# Design review of an antibody Fv against UPF0235 protein GH146_00215

The target, UPF0235 protein GH146_00215: MRLQETAQGVVLDVYVKPNSKEFRLELDEGELVVLCREAPVKGKVNKELLKKFSRLFGRKVELVSGFTSRQKKFLISDIEVDEVNRILASASNTR

The starting Fv: VH: EVQLVESGGGLVQPGGSLRLSCAASGFTSRINYMHWVRQAPGKGLEWVAYIRLSDGSTSYADSVKGRFTISADTSKNTAYLQMNSLRAEDTAVYYCARIESTRSSTSFYWGQGTLVTVSS VL: DIQMTQSPSSLSASVGDRVTITCRASQSIDNMLAWYQQKPGKAPKLLIYSASSLASGVPSRFSGSRSGTDFTLTISSLQPEDFATYYCQQLFQLRFTFGQGTKVEIK

Co-folded model of the target and the binder:
Amino acid sequence: MRLQETAQGVVLDVYVKPNSKEFRLELDEGELVVLCREAPVKGKVNKELLKKFSRLFGRKVELVSGFTSRQKKFLISDIEVDEVNRILASASNTR
Amino acid sequence: EVQLVESGGGLVQPGGSLRLSCAASGFTSRINYMHWVRQAPGKGLEWVAYIRLSDGSTSYADSVKGRFTISADTSKNTAYLQMNSLRAEDTAVYYCARIESTRSSTSFYWGQGTLVTVSS
Amino acid sequence: DIQMTQSPSSLSASVGDRVTITCRASQSIDNMLAWYQQKPGKAPKLLIYSASSLASGVPSRFSGSRSGTDFTLTISSLQPEDFATYYCQQLFQLRFTFGQGTKVEIK
Repeated sequence: MRLQETAQGVVLDVYVKPNSKEFRLELDEGELVVLCREAPVKGKVNKELLKKFSRLFGRKVELVSGFTSRQKKFLISDIEVDEVNRILASASNTR
Repeated sequence: EVQLVESGGGLVQPGGSLRLSCAASGFTSRINYMHWVRQAPGKGLEWVAYIRLSDGSTSYADSVKGRFTISADTSKNTAYLQMNSLRAEDTAVYYCARIESTRSSTSFYWGQGTLVTVSS
Repeated sequence: DIQMTQSPSSLSASVGDRVTITCRASQSIDNMLAWYQQKPGKAPKLLIYSASSLASGVPSRFSGSRSGTDFTLTISSLQPEDFATYYCQQLFQLRFTFGQGTKVEIK
């Protein structure tokens, strides 16, 4: 998974699967896959992701690329790479 | 109140050494990077180095690598730039800078600068 | 390293003019670009961050925009206090790079 450390925080690169039965995070060989409940219309997926990621990381989250694409990048402000990795490991589909 | 205060600039001969300090106060951000940026007289801005205060990791511009060392004393909220083997082209105003991102805003803080003159 | 190509290097303008300054990044930097104003003897002052977000206390006549890797700073109606040098800066990497600067002079 590629996390880009920037001067403003960490950029998270995700692949989105819309129209899913539940919201879920999966770590798949260096890629974060996010299952979203919303349909991919009128920015509903983007709003779901922003809400869920802001809650998950406890930080400001911005969509910085991929507004109309399944491949999206989010800036998570005021966070370090190691913390993002810990949160994702805890929140992903683990047993 | 957020402040960055540079000190330690002065006149030094080529081949000499100088140590700059950047004292920081009033910051509340969890991310804590300190940067040095310099500006030669009449010229543009050039990034020099950063240190991440949480783990001490550093990075340098190619123009200073091997000659300059950035360090920090986190108990004093102070970063340092040790400059060795100084050259005439190192003559510049040296700024320390820090970016603080909060939930509501992003702010870029610069000190007022300290002049380093490298001349025979 | 990411190179920032800023243009023009200088311009002359009158109070009230619309001024446009551009920067091009050598690769994608998403929206992670800042614009600064610098007056002689002073540190740079942030105007715009994240390509288009106005910094606190900056007049609304300043605006920023992005098209791919091309970024634009616009001053809609130049004021006497806006005569200064302007720089863009990429923030995508911690190894900052800056445009060469644009000096805005009174005509």

The site spanned the target's strands and loops around Gln4 to Gln8, Val64, and Lys73 to Glu80. Initially, the heavy chain made mostly polar contacts with target Glu5, Asp78 and Glu80, while the light chain covered target Thr6, Ala7, Val64 and Leu75.

All structures and binding effects here were computed, not measured. Numbering runs sequentially along each chain, and binder residues are marked heavy or light. Each mutant was compared with the reference, the best design up to that point.

## Leucine at heavy 99, aspartate at light 32

With leucine in place of heavy Ile99 and aspartate in place of light Met32, the Fv ended up a far weaker predicted binder. The isoleucine had only grazed target Ala7, whereas the methionine had rested against target Thr6 and Leu75. No reliable pose emerged for the mutant. Burying a charge on that largely nonpolar surface was the likelier problem, though neither replacement was tested alone. The starting design remained the reference.

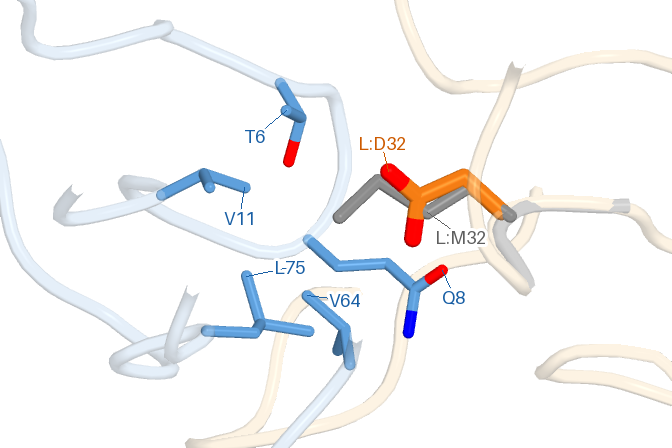
Aspartate in place of light Met32, laid onto the earlier pose near target Thr6 and Leu75, with the old side chain gray, the new one orange and target residues blue. Here and below, any dashes link polar atoms that lie close in one sampled model; the text follows the consensus of the predictions, so the two can differ.

## Tyrosine at light 30, arginine at light 31

Tyrosine in place of light Asp30 and arginine in place of light Asn31 yielded a binder predicted to grip more firmly. The aspartate's salt bridge to target Lys73 disappeared, and the tyrosine took over contact with target Val64 from the asparagine. The arginine found no steady partner. An aromatic ring over valine may have been worth more than an exposed ion pair. Both replacements entered the reference.

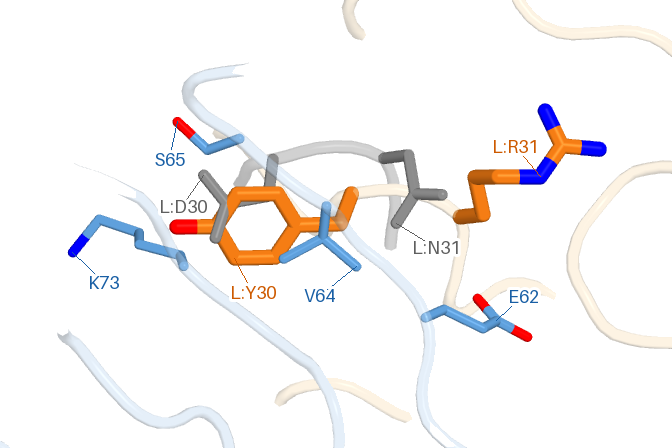
Tyrosine and arginine in place of light Asp30 and Asn31, with target Glu62, Val64 and Lys73.

## Serine at heavy 52, leucine at light 92

Serine in place of heavy Arg52, with leucine in place of light Phe92, had a roughly neutral influence on predicted binding. The serine lost the salt bridge to target Glu5, although heavy Tyr33 gained contact there. The leucine kept target Gln4 but lost Thr6. Here the salt bridge appeared dispensable, or its loss was offset. Neither replacement was kept.

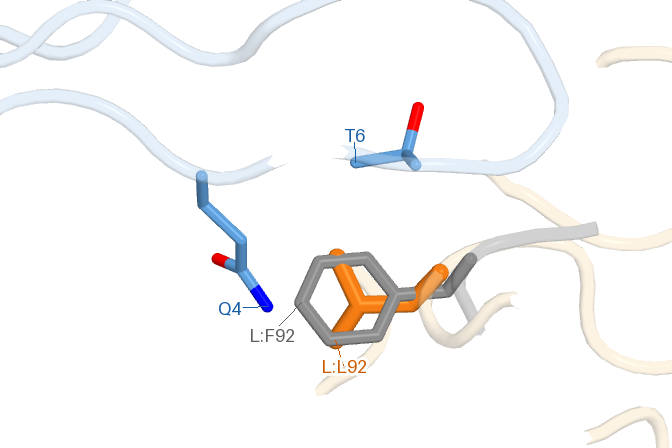
Leucine in place of light Phe92, with target Gln4 and Thr6.

## Arginine at light 33

The mutant with arginine in place of light Leu33 was predicted to bind far worse. The leucine had made no steady target contact, and the mutant could not be placed with confidence. This position usually points into the antibody's core, so a long, charged side chain probably disturbed the support for CDR-L1. Leucine stayed.

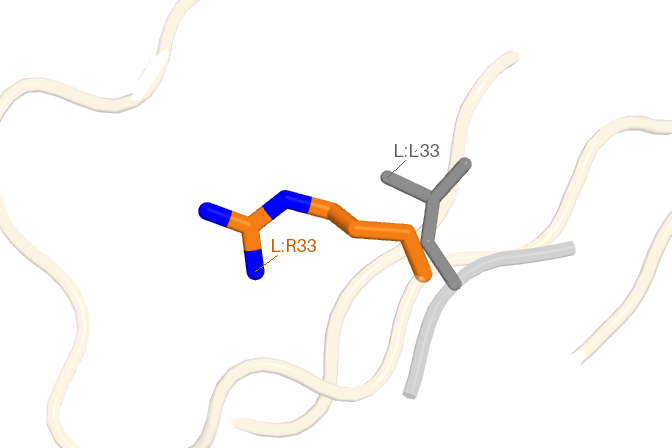
Arginine in place of light Leu33, laid onto the earlier pose, with no target residue close enough to draw.

## Alanine at light 32, glutamate at light 91

With alanine in place of light Met32 and glutamate in place of light Leu91, the modelled association was weaker than in the reference. The methionine had covered target Thr6, Gln8 and Leu75, while alanine merely brushed Gln8. The glutamate retained the main-chain hydrogen bond to target Ala7 but traded packing there for contact and a hydrogen bond with Gln8. That polar gain apparently could not repay the lost nonpolar cover, and both were dropped.

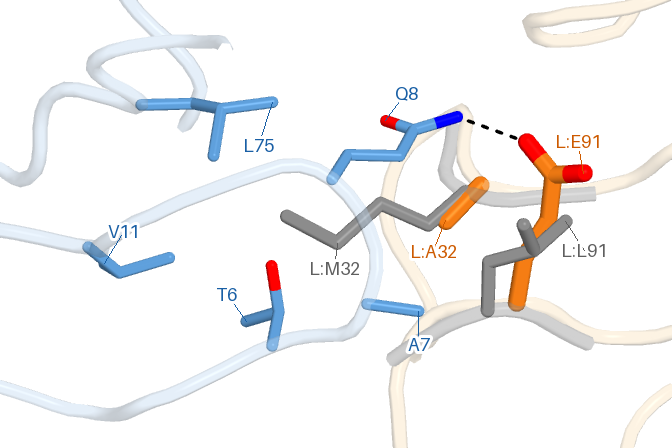
Alanine and glutamate in place of light Met32 and Leu91, with target Ala7, Gln8 and Leu75.

## Threonine at light 93

Threonine in place of light Gln93 made the Fv a stronger predicted binder. The glutamine had no steady contact and the threonine only skimmed target Ala7, so direct contacts explained little. Elsewhere, heavy Tyr33, Ile99 and Phe108 gained contact with target Glu80, Gln8 and Ala7 respectively, while light Leu94 and Phe96 left Ala7. The β-branched residue may have reshaped CDR-L3. This mutant became the reference.

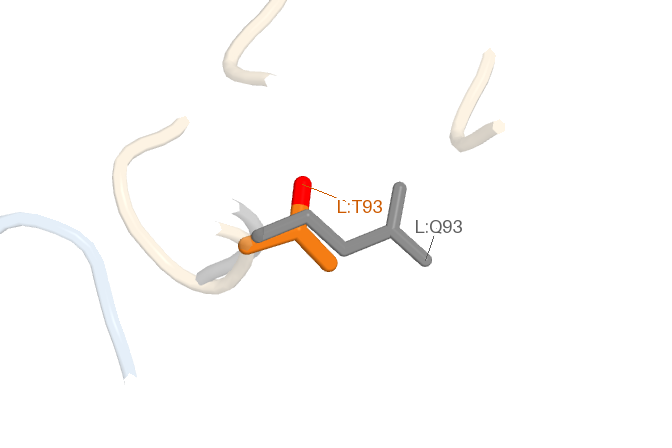
Threonine in place of light Gln93, with no target residue close enough to draw.

## Methionine at light 91, leucine at light 92

Methionine in place of light Leu91 and leucine in place of light Phe92 gave a binder expected to hold the target less firmly. The methionine preserved the main-chain bond and packing with target Ala7 but lost Gln8. The new leucine made only glancing contacts where the ring had leaned on target Gln4. Either loss could have mattered, and the pair was set aside.

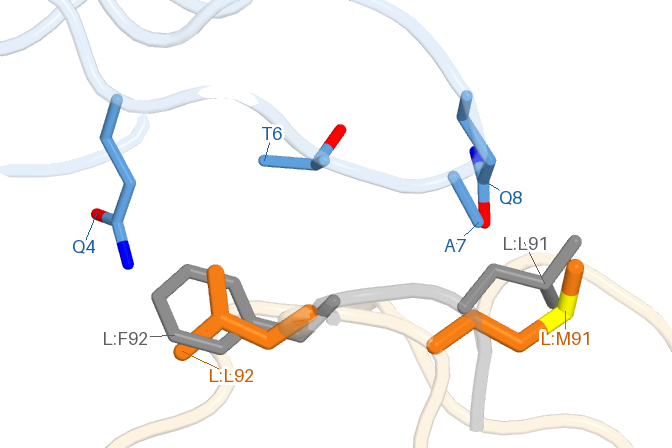
Methionine and leucine in place of light Leu91 and Phe92, with target Gln4, Ala7 and Gln8.

## Phenylalanine at heavy 101, asparagine at heavy 104

Phenylalanine in place of heavy Ser101 and asparagine in place of heavy Ser104 together disfavored predicted binding. The ring extended the serine's contact with target Asp78 to Gln8 and Ser77, but the asparagine lost a backbone hydrogen bond to target Lys60. Heavy Ser29 and Arg30 also lost their polar links to target Asp78 and Glu83. Extra bulk seemed a poor exchange for these bonds, and both serines stayed.

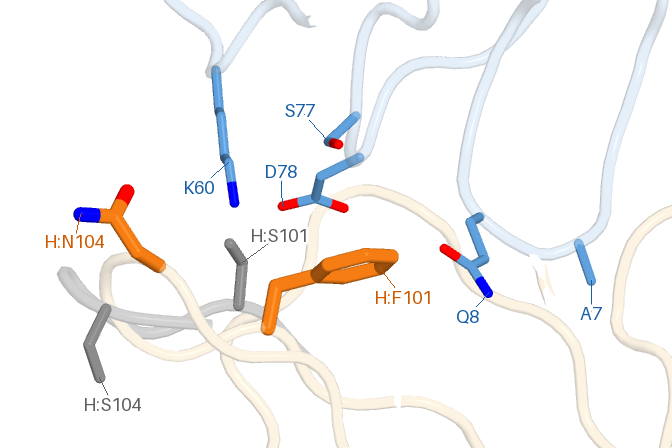
Phenylalanine and asparagine in place of heavy Ser101 and Ser104, with target Lys60, Ser77 and Asp78.

## Methionine at light 91

The mutant carrying only methionine in place of light Leu91 bound worse in the prediction. Again it held target Ala7 but lost Gln8, and heavy Phe108 withdrew from Ala7. Methionine alone was therefore enough to incur a penalty, perhaps because branched leucine filled this space better than a flexible, straight chain. The reference was unchanged.

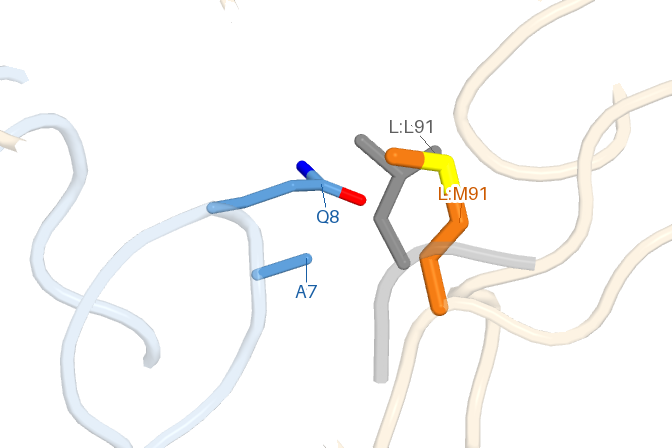
Methionine in place of light Leu91, with target Ala7 and Gln8.

## Aspartate at light 30, asparagine at light 31

With aspartate in place of light Tyr30 and asparagine in place of light Arg31, the computed interaction was weaker than in the reference. These starting residues gave up the tyrosine's packing against target Val64 without recovering the salt bridge to Lys73. At light 31, a faint contact with target Glu62 became an equally faint one with Gln8. The reversal supported keeping tyrosine and arginine, without separating their contributions.

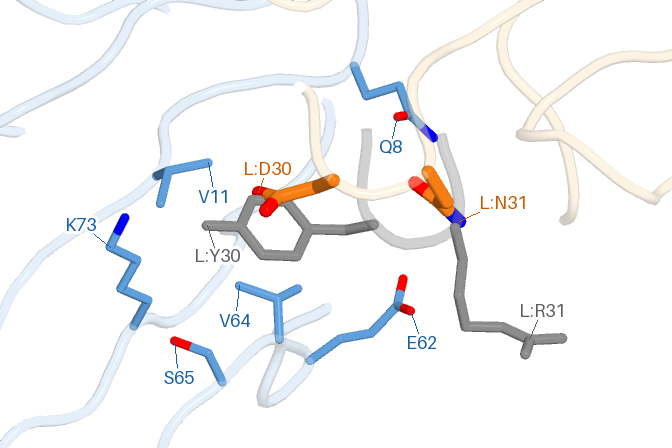
Aspartate and asparagine in place of light Tyr30 and Arg31, with target Glu62, Val64 and Lys73.

## Leucine at light 32, proline at light 95

Given leucine in place of light Met32 and proline in place of light Arg95, the Fv became a stronger predicted binder. The leucine kept target Thr6 and Leu75 and exchanged Gln8 for the hydrophobic Val11 and Val64. Neither residue at light 95 made steady contact, though proline may have stiffened CDR-L3. The pose shifted, and heavy Asn32 took over hydrogen bonding to target Asp78 from heavy Ser29 and Arg30. Both replacements were carried forward, their separate shares unknown.

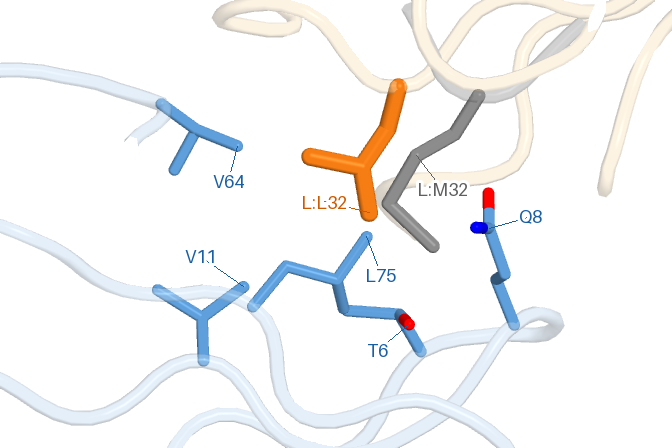
Leucine in place of light Met32, with target Thr6, Val11, Val64 and Leu75.

## Histidine at heavy 108, phenylalanine at light 32

Histidine in place of heavy Phe108 and phenylalanine in place of light Leu32 produced a far looser predicted grip. The histidine lost a marginal contact with target Gln8. The new phenylalanine reached everything leucine had, plus Gln8, yet heavy Asn32, Tyr33 and His35 lost contacts with target Asp78, Glu80 and Ala7 respectively. The ring may have crowded the interface, or histidine may have unsettled CDR-H3. Neither was retained.

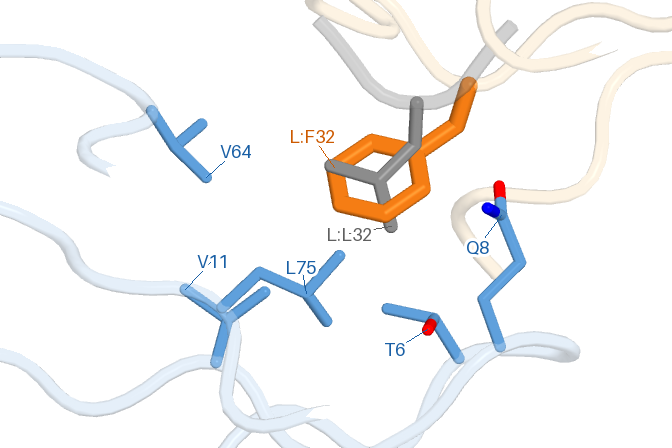
Phenylalanine in place of light Leu32, with target Gln8, Val11, Val64 and Leu75.

## Glutamine at heavy 101, threonine at light 91

Glutamine in place of heavy Ser101, with threonine in place of light Leu91, strongly disfavored binding in the model. The serine had hydrogen-bonded to the backbone of target Lys60 and, through its own backbone, to Asp78. Glutamine kept only the contact with target Ser77, and neighboring heavy Thr102 lost its bond to Lys60. The new threonine matched leucine's contacts with target Ala7, so suspicion fell mainly on glutamine. Both were discarded.

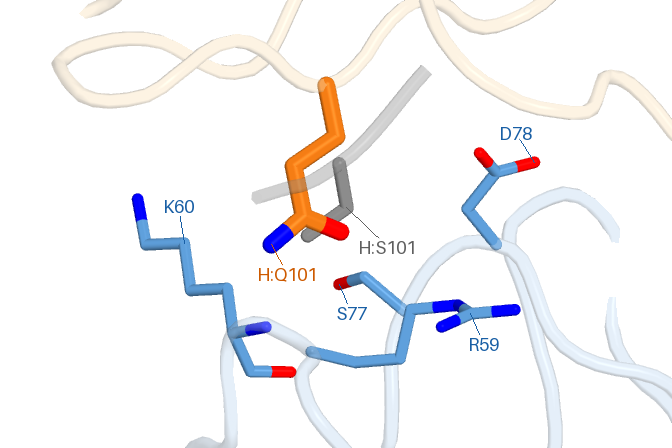
Glutamine in place of heavy Ser101, with target Lys60, Ser77 and Asp78.

## Valine at heavy 102

The mutant with valine in place of heavy Thr102 was predicted to bind worse. The threonine's main-chain hydrogen bond with target Lys60 gave way to a fleeting contact with Gly58. Since the two residues are similar in shape, the hydroxyl may have helped position the loop. Threonine stayed.

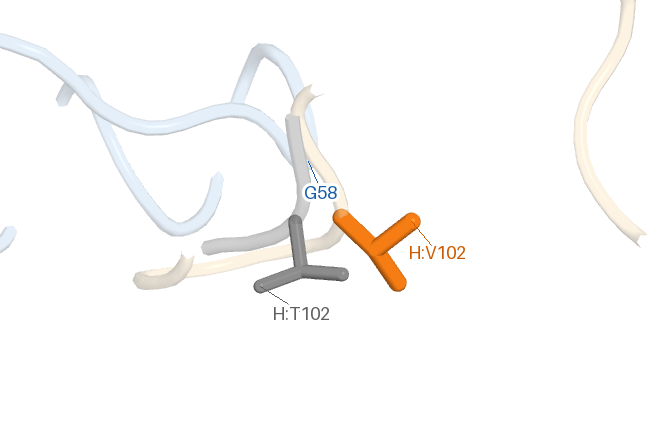
Valine in place of heavy Thr102, with target Gly58.

## Aspartate at heavy 100, isoleucine at light 30

With aspartate in place of heavy Glu100 and isoleucine in place of light Tyr30, predicted binding was weaker than in the reference. The aspartate lost a slight contact with target Asp78. Isoleucine still met target Val64 but lacked tyrosine's reach to Ser65 and Lys73. The pose also moved, separating heavy Asn32 from target Asp78 and Glu80. Either shorter side chain could have contributed, and neither was adopted.

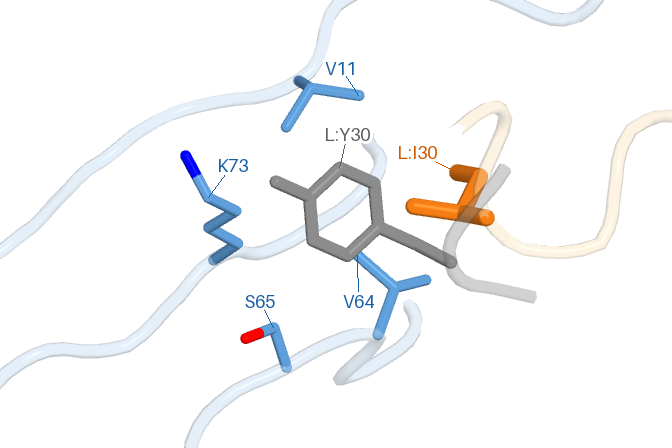
Isoleucine in place of light Tyr30, with target Val64, Ser65 and Lys73.

## The resulting design and the target's preferences

The best design overall carried light Tyr30, Arg31, Leu32, Thr93 and Pro95 with an unchanged heavy chain. It had a confidently modelled interface and was predicted to bind far better than the start.

Its sequence: VH: EVQLVESGGGLVQPGGSLRLSCAASGFTSRINYMHWVRQAPGKGLEWVAYIRLSDGSTSYADSVKGRFTISADTSKNTAYLQMNSLRAEDTAVYYCARIESTRSSTSFYWGQGTLVTVSS VL: DIQMTQSPSSLSASVGDRVTITCRASQSIYRLLAWYQQKPGKAPKLLIYSASSLASGVPSRFSGSRSGTDFTLTISSLQPEDFATYYCQQLFTLPFTFGQGTKVEIK

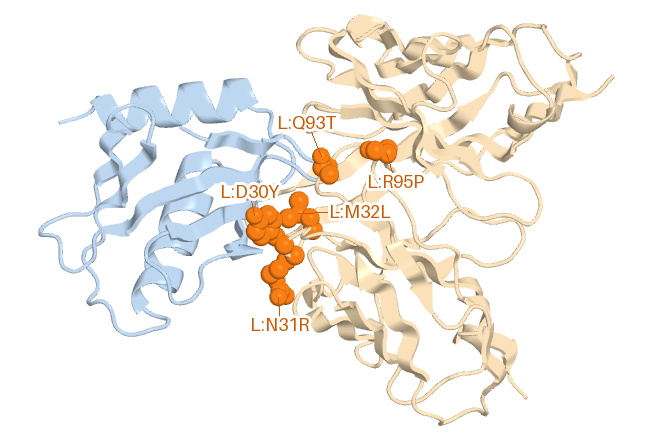
The final complex, with the target pale blue, the binder pale orange and side chains differing from the start as orange spheres.

The predictions favored nonpolar cover over target Thr6, Val11, Val64 and Leu75. That meant a medium aliphatic residue at light 32 and a broad aromatic at light 30, alongside light Arg31. They also favored leucine at light 91 against target Ala7, threonine at light 93 and, together with light Leu32, proline at light 95.

On the polar side, they favored small hydroxyl-bearing residues at heavy 101 and 102, where the loop bonded to target Lys60 and Asp78. Heavy Arg30, Asn32, Tyr33 and Arg98 complemented the acidic target residues Glu5, Asp78, Glu80 and Glu83, although they were never varied.

The clearest things to avoid, each tested alone, were arginine at light 33, methionine at light 91 and valine at heavy 102. Paired replacements also cautioned against charged, tiny or aromatic residues at light 32 and larger ones at heavy 101. Added contact was no guarantee of better predicted binding when hydrogen bonds were lost elsewhere.